Scientist: The target is a glyoxalase-like domain-containing protein from Actinomycetes, with this sequence: MAHIGSVVLKVADARRAAEFWTRTLDYELVNGPIGDESPVLAPKDGNGPTITLDEDDRTHLDLHVTGEAALRAEVERLIGLGAVRVPWTYPPGAGFVVLADTEGNAFCVVDTGQN

The starting minibinder is: MTDLEKFIALAKWLIKNADNEPPNMRQDIVRFTRKAMENAGPERKEKIRKAGKGMLSIRHDPAGMETVKKFLEEMEKELQ

A model of the two together, with the target as the first chain:
Amino acid sequence: MAHIGSVVLKVADARRAAEFWTRTLDYELVNGPIGDESPVLAPKDGNGPTITLDEDDRTHLDLHVTGEAALRAEVERLIGLGAVRVPWTYPPGAGFVVLADTEGNAFCVVDTGQN
Amino acid sequence: MTDLEKFIALAKWLIKNADNEPPNMRQDIVRFTRKAMENAGPERKEKIRKAGKGMLSIRHDPAGMETVKKFLEEMEKELQ
């Protein structure tokens, strides 16, 4: 079963947004492997989802699962509950699927453990 | 597929599909880069990081596309 892993927040200026949100919440900026990627803010106490500050993507929820089989199973379960696929062409082995909820809100289901 | 093989497959796909970017693709690039780097020695790790950076800019920067293509050429030689 998935959990809310990240809130992806559409922002115009990721540096400015990071300054605001780390002063607003007890969250800190997390270093990424590349150095230029969208900033990720994580709760200092480890409790709660991350916030991903994205200048290009729409605000949406990322639901997390672990493993490719879990991703496929959760997507099918959510479709059975009334979610619909948003049509996209994906790379082979994509670690995410875009769905829409019953209200038309797009969200992603993401495999965060690709073992 | 190993994490490196998955990363290479993503790079190849992005070269062909640079103008087709589903939501969350940039975050997927970061995740694949991280996983491929975890099991690599220092020299290959840096090549993977640079390729990941190129993939993040592949739609907008010819230097990004060039970097990714060069990485794939290097990996083809190293993995034979």
């Amino acid at each position: 079963m998935a959990h809310i892993g990240s809130v992806v927040l559409k922002v115009a200026d990721a540096r400015r947004a990071a300054e605001f949100w780390t002063r607003t919440l007890d969250y800190e900026l997390v270093n990424g492997p590349i150095g230029d990627e969208s900033p990720v803010l994580a709760p200092k106490d480890g409790n709660g989802p991350t916030i991903t500050l994205d200048e290009d993507d729409r605000t949406h929820l990322d639901l997390h699962v672990t493993g490719e089989a879990a991703l496929r199973a959760e997507v099918e379960r959510l479709i059975g509950l009334g979610a619909v696929r948003v049509p996209w062409t994906y790379p082979p082995g994509a670690g995410f699927v875009v769905l829409a909820d019953t209200e038309g809100n797009a969200f992603c289901v993401v495999d965060t453990g690709q073992n | 597929m190993t994490d490196l093989e998955k990363f290479i497959a993503l790079a190849k796909w992005l070269i062909k599909n640079a103008d087709n970017e589903p939501p969350n693709m940039r975050q997927d690039i970061v995740r694949f880069t991280r996983k491929a780097m975890e099991n690599a020695g220092p020299e290959r790790k840096e090549k993977i990081r640079k390729a990941g950076k190129g993939m993040l800019s592949i739609r907008h920067d010819p230097a990004g596309m060039e970097t990714v293509k060069k990485f794939l050429e290097e990996m083809e030689k190293e993995l034979q």

All structures and binding effects here are computed predictions, not measurements.

Does aspartate in place of the binder's Arg31 strengthen binding?

Colleague: No, predicted binding gets much weaker. Arg31, in helix 2, rests against the target's strand residue Val110, and the variant has no reliable bound arrangement. Aspartate may be too short, and its charge unwelcome near the target's Asp111.

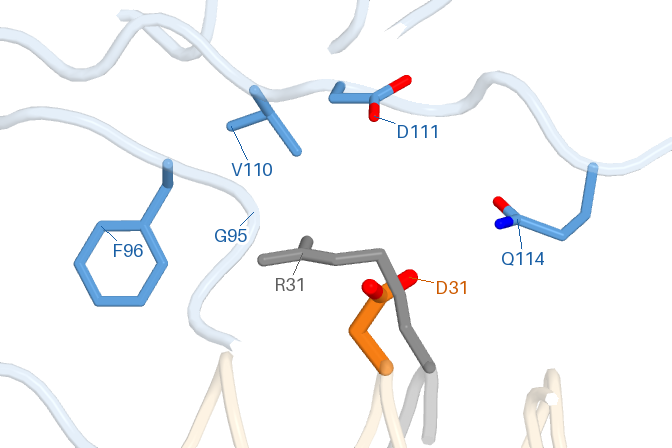
Aspartate (orange) in place of Arg31 (gray), with target residues including Val110 and Asp111 in blue. These views use one predicted model apiece and draw its polar contacts as dashes; the discussion ignores those that don't recur across predictions.

Scientist: Might valine in place of Met37, also in helix 2, be expected to bind more poorly?

Colleague: Yes, poorer binding is expected. Methionine only grazes the target's Pro33, and valine makes no lasting contact. The binder's Arg49 also loses the target's Ile34, so the effect may be indirect.

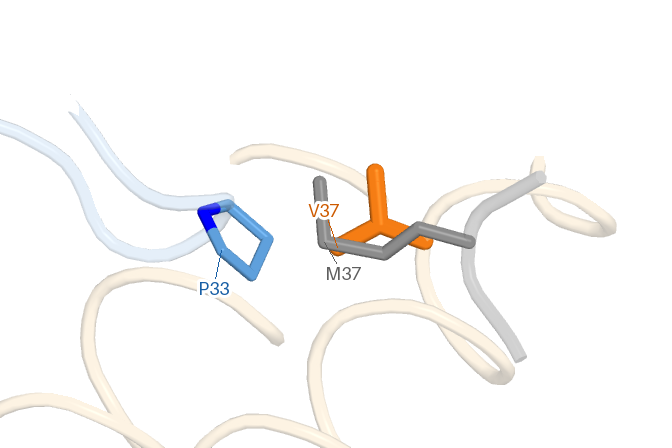
Valine in place of Met37, with the target's Pro33.

Scientist: How does tyrosine in place of Gly52, in helix 3, alter recognition?

Colleague: Predicted recognition worsens. Glycine just brushes the target's Ile34, and with tyrosine the binder's placement becomes uncertain. There may be no room for a ring.

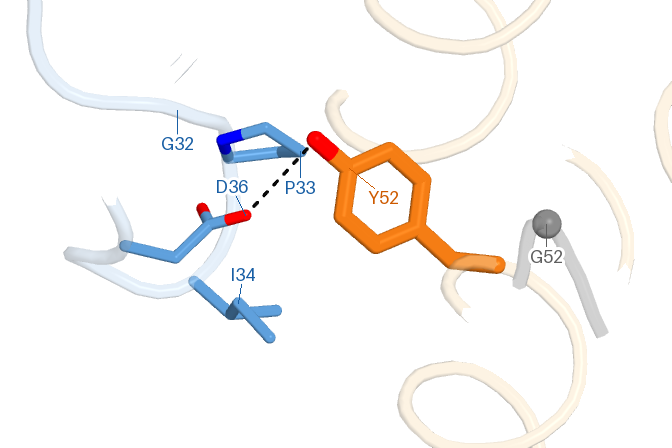
Tyrosine in place of Gly52, with the target's Pro33, Ile34 and Asp36.

Scientist: Does the variant with histidine in place of Lys6 and valine in place of Arg31 hold on more tightly?

Colleague: Seemingly not; its modelled grip loosens. Lys6, in helix 1, hardly meets the target's Glu68, and neither new residue keeps a steady contact. The binder shifts, and its Lys53 loses a salt bridge to the target's Asp36. Either mutation could be responsible.

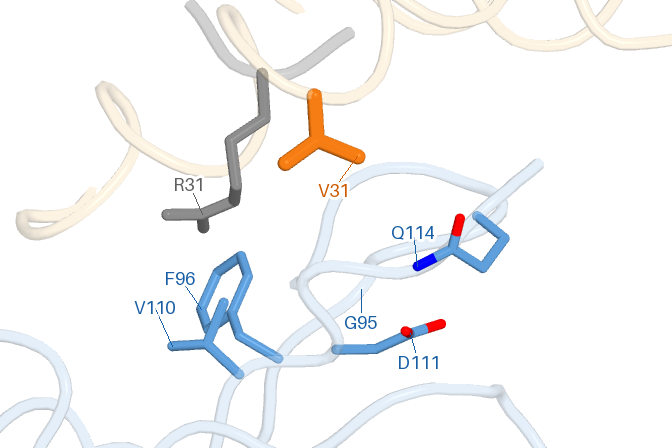
Valine in place of Arg31, with the target's Phe96, Val110 and Asp111.

Scientist: Does leucine in place of Val30, in helix 2, strengthen binding?

Colleague: No, predicted binding stays about the same. Leucine keeps valine's contacts with the target's Pro33 and Glu37 and adds Ile34, but the binder's Thr33 loses Ile34, perhaps an even trade.

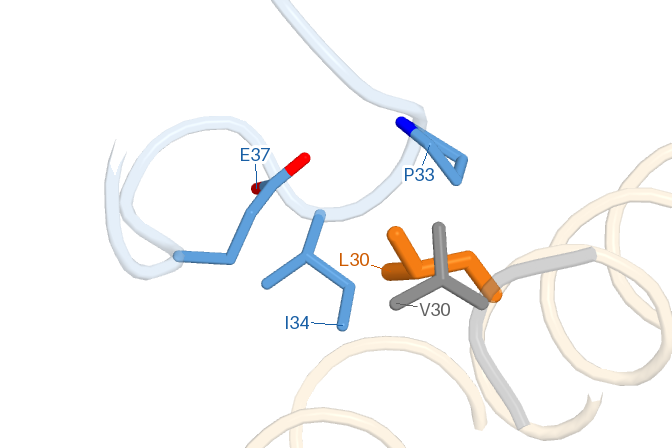
Leucine in place of Val30, with the target's Pro33, Ile34 and Glu37.

Scientist: Might histidine in place of Trp13, with tryptophan in place of Arg31, bind more poorly?

Colleague: Yes, poorer binding is expected. Trp13, in helix 1, lies along the target loop from Thr89 to Pro92, where prolines suit a broad aromatic face. The variant finds no dependable placement, but position 31 changes too, so the cause is ambiguous.

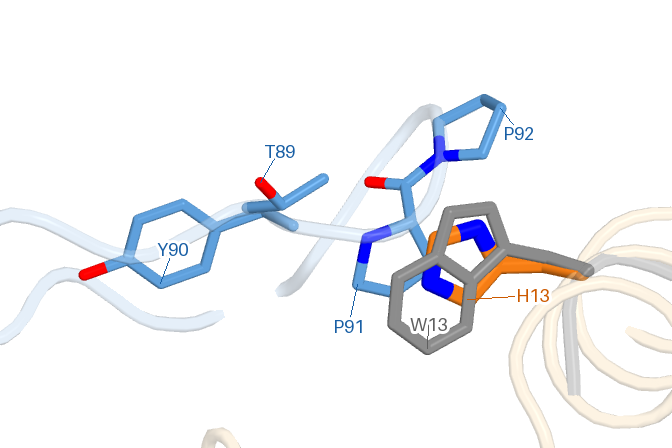
Histidine in place of Trp13, overlaid on the parent's pose, with target residues Thr89 to Pro92.

Scientist: How does aspartate in place of Pro22 alter recognition?

Colleague: Predicted recognition worsens sharply. This binder loop proline nestles against the target's Trp88 and Phe96, and the variant has no convincing docked position. A charge probably suits that aromatic patch badly, and the loop may miss proline's rigidity.

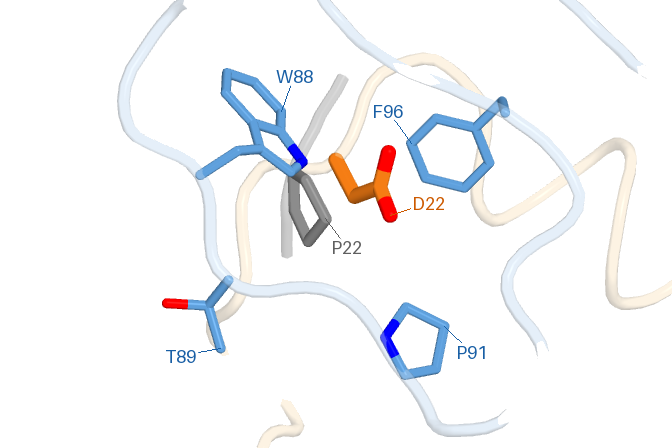
Aspartate in place of Pro22, with the target's Trp88 and Phe96.

Scientist: Does tyrosine in place of Trp13, with tryptophan in place of Arg34, give a tighter hold?

Colleague: Seemingly not; the computed grip loosens. Tyrosine hydrogen-bonds to the backbone of the target's Thr89 but misses Pro92. In helix 2, the new tryptophan only skims the target's Pro33, where arginine sat snugly. The binder shifts, and the two effects cannot be separated.

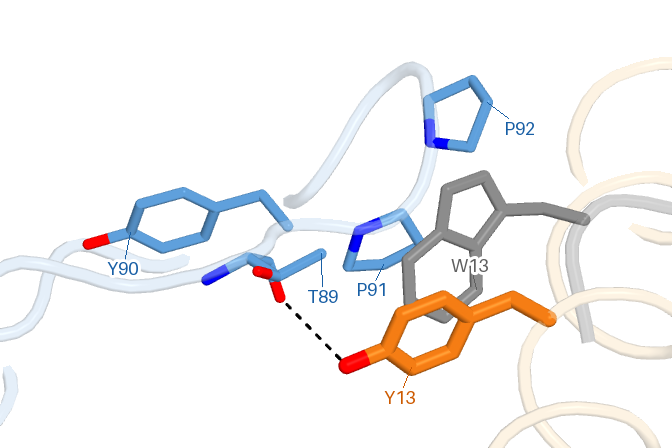
Tyrosine in place of Trp13, with target residues Thr89 to Pro92.

Scientist: Do histidine in place of Gln27 and isoleucine in place of Arg31 strengthen binding?

Colleague: No, predicted binding gets weaker. Gln27, in helix 2, lightly touches the target's Thr52 and Asp54, whereas histidine hydrogen-bonds to its Asp62 and meets Val110. Isoleucine leaves Val110, and the binder's Pro22 loses the target's Trp88. The new bond apparently does not compensate.

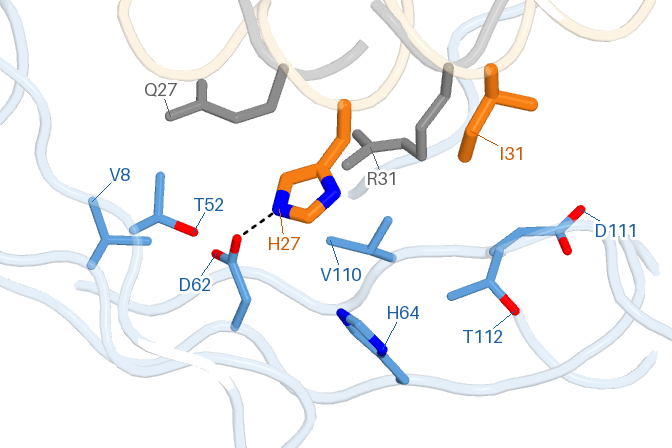
Histidine in place of Gln27 and isoleucine in place of Arg31, with the target's Thr52, Asp62 and Val110.

Scientist: Might valine in place of Trp13, with isoleucine in place of Leu56, bind more poorly?

Colleague: Yes, far poorer binding is expected. Leu56, in helix 3, leans on the target's Ile34 and Glu37, and the variant has no trustworthy bound position. Valine probably cannot cover the proline-rich loop as tryptophan does, though isoleucine may contribute.

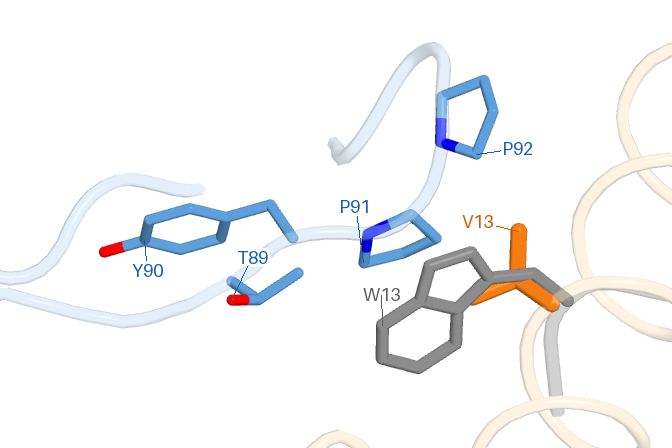
Valine in place of Trp13, overlaid on the parent's pose, with target residues Thr89 to Pro92.

Scientist: How does glycine in place of Asn24, in the loop before helix 2, alter recognition?

Colleague: Predicted recognition improves, making this the parent sequence. Glycine keeps the backbone hydrogen bond to the target's Asp57, while giving up asparagine's bond to Asp62 and its contacts with Phe96 and Cys108. The binder's Pro22 now reaches the target's Tyr90, so shedding the side chain may let the loop settle better.

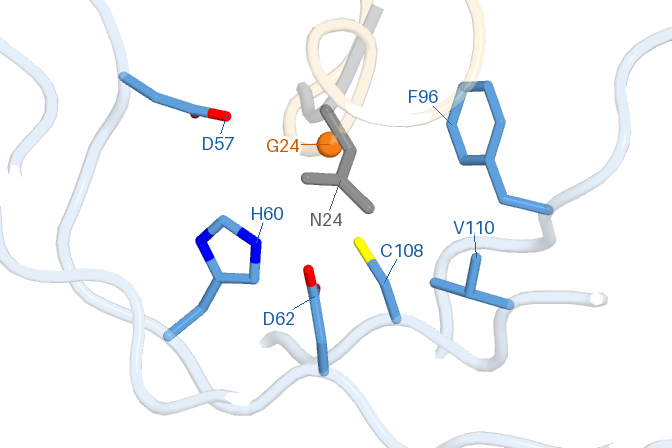
Glycine in place of Asn24, with the target's Asp57, Asp62, Phe96 and Cys108.

Scientist: Does glycine in place of Thr33, with arginine in place of Leu56, tighten the hold?

Colleague: Seemingly not; the modelled grip loosens greatly. Threonine meets the target's Ile34 and leucine its Glu37, but the variant cannot be placed with confidence. Glycine may destabilise helix 2, although arginine could equally be at fault.

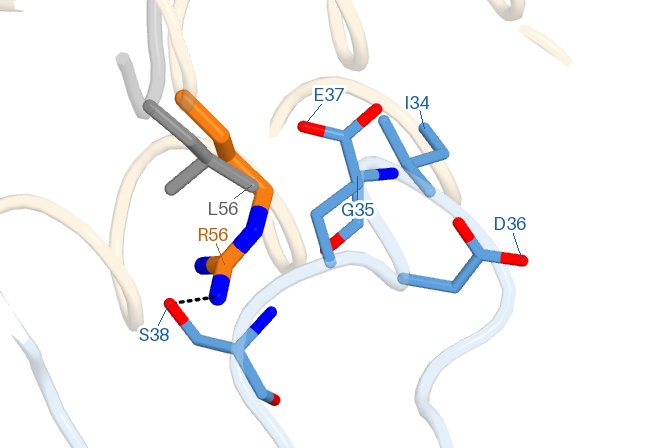
Arginine in place of Leu56, with target residues Ile34 to Ser38.

Scientist: Does phenylalanine in place of Leu56 strengthen binding?

Colleague: Yes, it strengthens predicted binding, and this becomes the parent sequence. The ring keeps the target's Glu37 and extends to Ser38, suggesting that a flat side chain suits this loop. The binder's Arg26 also gains salt bridges to the target's Asp54 and Asp56.

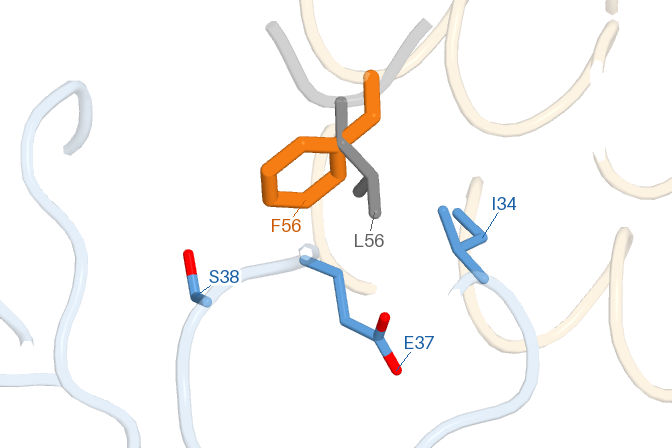
Phenylalanine in place of Leu56, with the target's Ile34, Glu37 and Ser38.

Scientist: Might leucine in place of Phe32, with histidine in place of Phe56, bind more poorly?

Colleague: No; it is predicted to bind better, and both mutations enter the parent sequence. Phe32, in helix 2, grazes the target's Gly93 and Gly95, while leucine has no steady contact. Histidine keeps the target's Glu37 but loses Ser38, and the binder's Ala9 gains the target's Pro92. A polar ring may suit the acidic loop, but neither mutation can be credited alone.

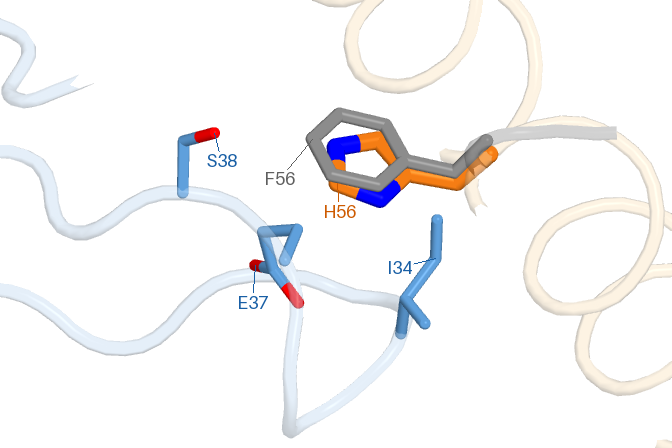
Histidine in place of Phe56, with the target's Ile34, Glu37 and Ser38.

Scientist: How does glutamine in place of Gly24 alter recognition?

Colleague: Predicted recognition worsens greatly. Glutamine touches the target's Phe96 and Cys108, as asparagine did, but loses the backbone bond to Asp57. The binder's Pro23 also leaves the target's Arg58. Bulk here probably displaces the loop.

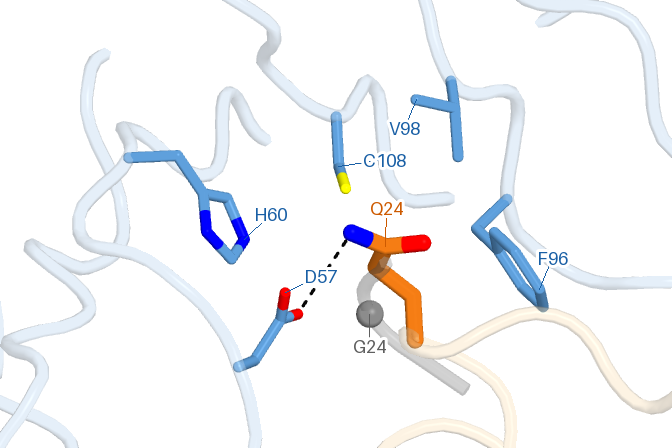
Glutamine in place of Gly24, with the target's Asp57, Phe96 and Cys108.

Scientist: Does glutamate in place of Arg49, in helix 3, give a tighter hold?

Colleague: Seemingly not; the predicted grip loosens. Arginine lies against the target's Ile34 and hydrogen-bonds to its backbone. Glutamate cannot donate that bond and hardly reaches the loop. The binder's Lys53 also loses its salt bridge to the target's Asp36.

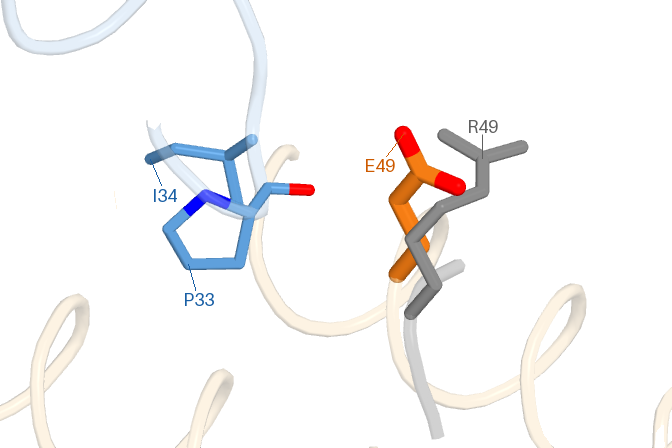
Glutamate in place of Arg49, with the target's Pro33 and Ile34.

Scientist: Does valine in place of Arg31, this time alone, strengthen binding?

Colleague: No, predicted binding gets much weaker. Valine meets the target's Thr112 instead of Val110, and the binder's Gln27 loses the target's Thr52. A short hydrophobic side chain apparently cannot stand in for arginine.

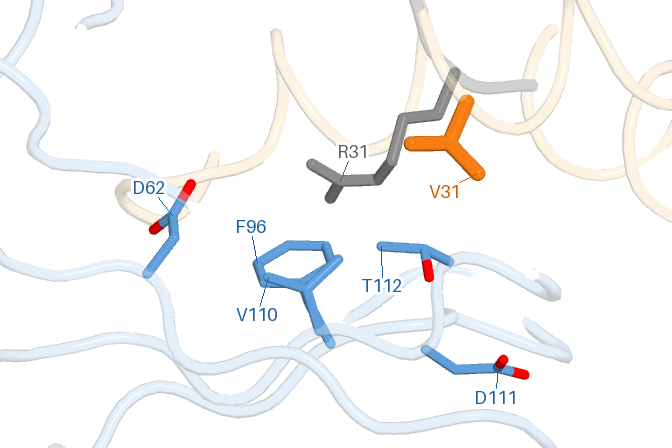
Valine in place of Arg31, with the target's Val110 and Thr112.

Scientist: Might lysine in place of Arg31 bind more poorly?

Colleague: Yes, far poorer binding is expected. Lysine loses the target's Val110 and only brushes Asp111, while the binder's Arg26 loses its salt bridge to the target's Asp56. Positive charge seems insufficient; arginine's reach and flat guanidinium group may matter.

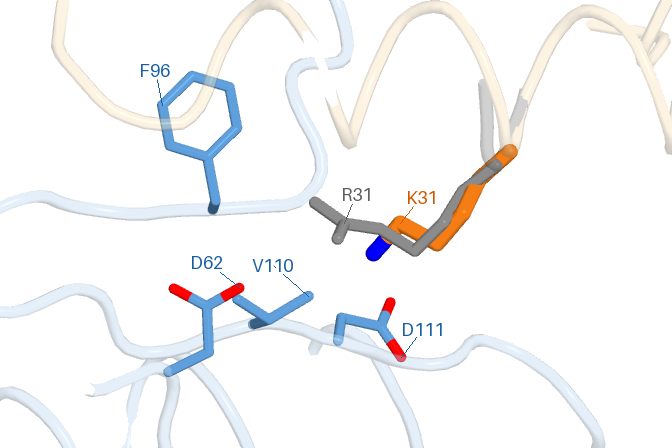
Lysine in place of Arg31, with the target's Val110 and Asp111.

Scientist: How does lysine in place of Val30 alter recognition?

Colleague: Predicted recognition is essentially unchanged, so the parent sequence stays. Lysine trades the target's Pro33 and Glu37 for Ile34 and hydrogen bonds to Ser38, while the binder's Arg49 loses its backbone bond to that Ile34. Gains and losses may cancel.

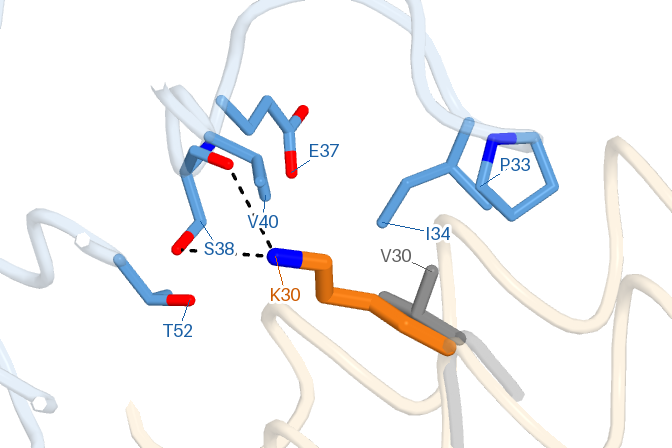
Lysine in place of Val30, with the target's Pro33, Ile34, Glu37 and Ser38.

Scientist: Which design is best overall?

Colleague: The one with glycine in place of Asn24, leucine in place of Phe32 and histidine in place of Leu56. It has a confidently modelled interface and is predicted to bind far better than the start: MTDLEKFIALAKWLIKNADNEPPGMRQDIVRLTRKAMENAGPERKEKIRKAGKGMHSIRHDPAGMETVKKFLEEMEKELQ

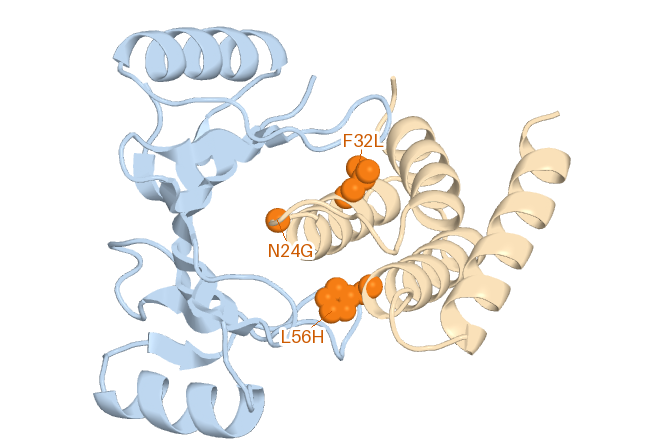
The final complex, with the target pale blue, the binder pale orange and side chains that differ from the start as orange spheres.

Scientist: What does this target want from a binder?

Colleague: The predictions favor nonpolar cover for its aromatic and proline-rich surface: the binder's Trp13 along the target's Thr89 to Pro92, and the binder's Pro22, Pro23 and Met25 around the target's Trp88 and Phe96. The case for Trp13 rests on contacts and paired mutations. Binder position 24 does best as glycine, its backbone bonded to the target's Asp57.

They also favor keeping the binder's Arg31 on the target's Val110, its Arg26 beside the target's Asp54 and Asp56, and its Arg49 and Lys53 along the target's Ile34 and Asp36. A ring suits binder position 56, against the target's Glu37, while position 30 tolerates valine, leucine or lysine.

They disfavor acidic residues at binder positions 22, 31 and 49, bulk at 24 and 52, valine at 37, and every tested replacement for Arg31, even lysine.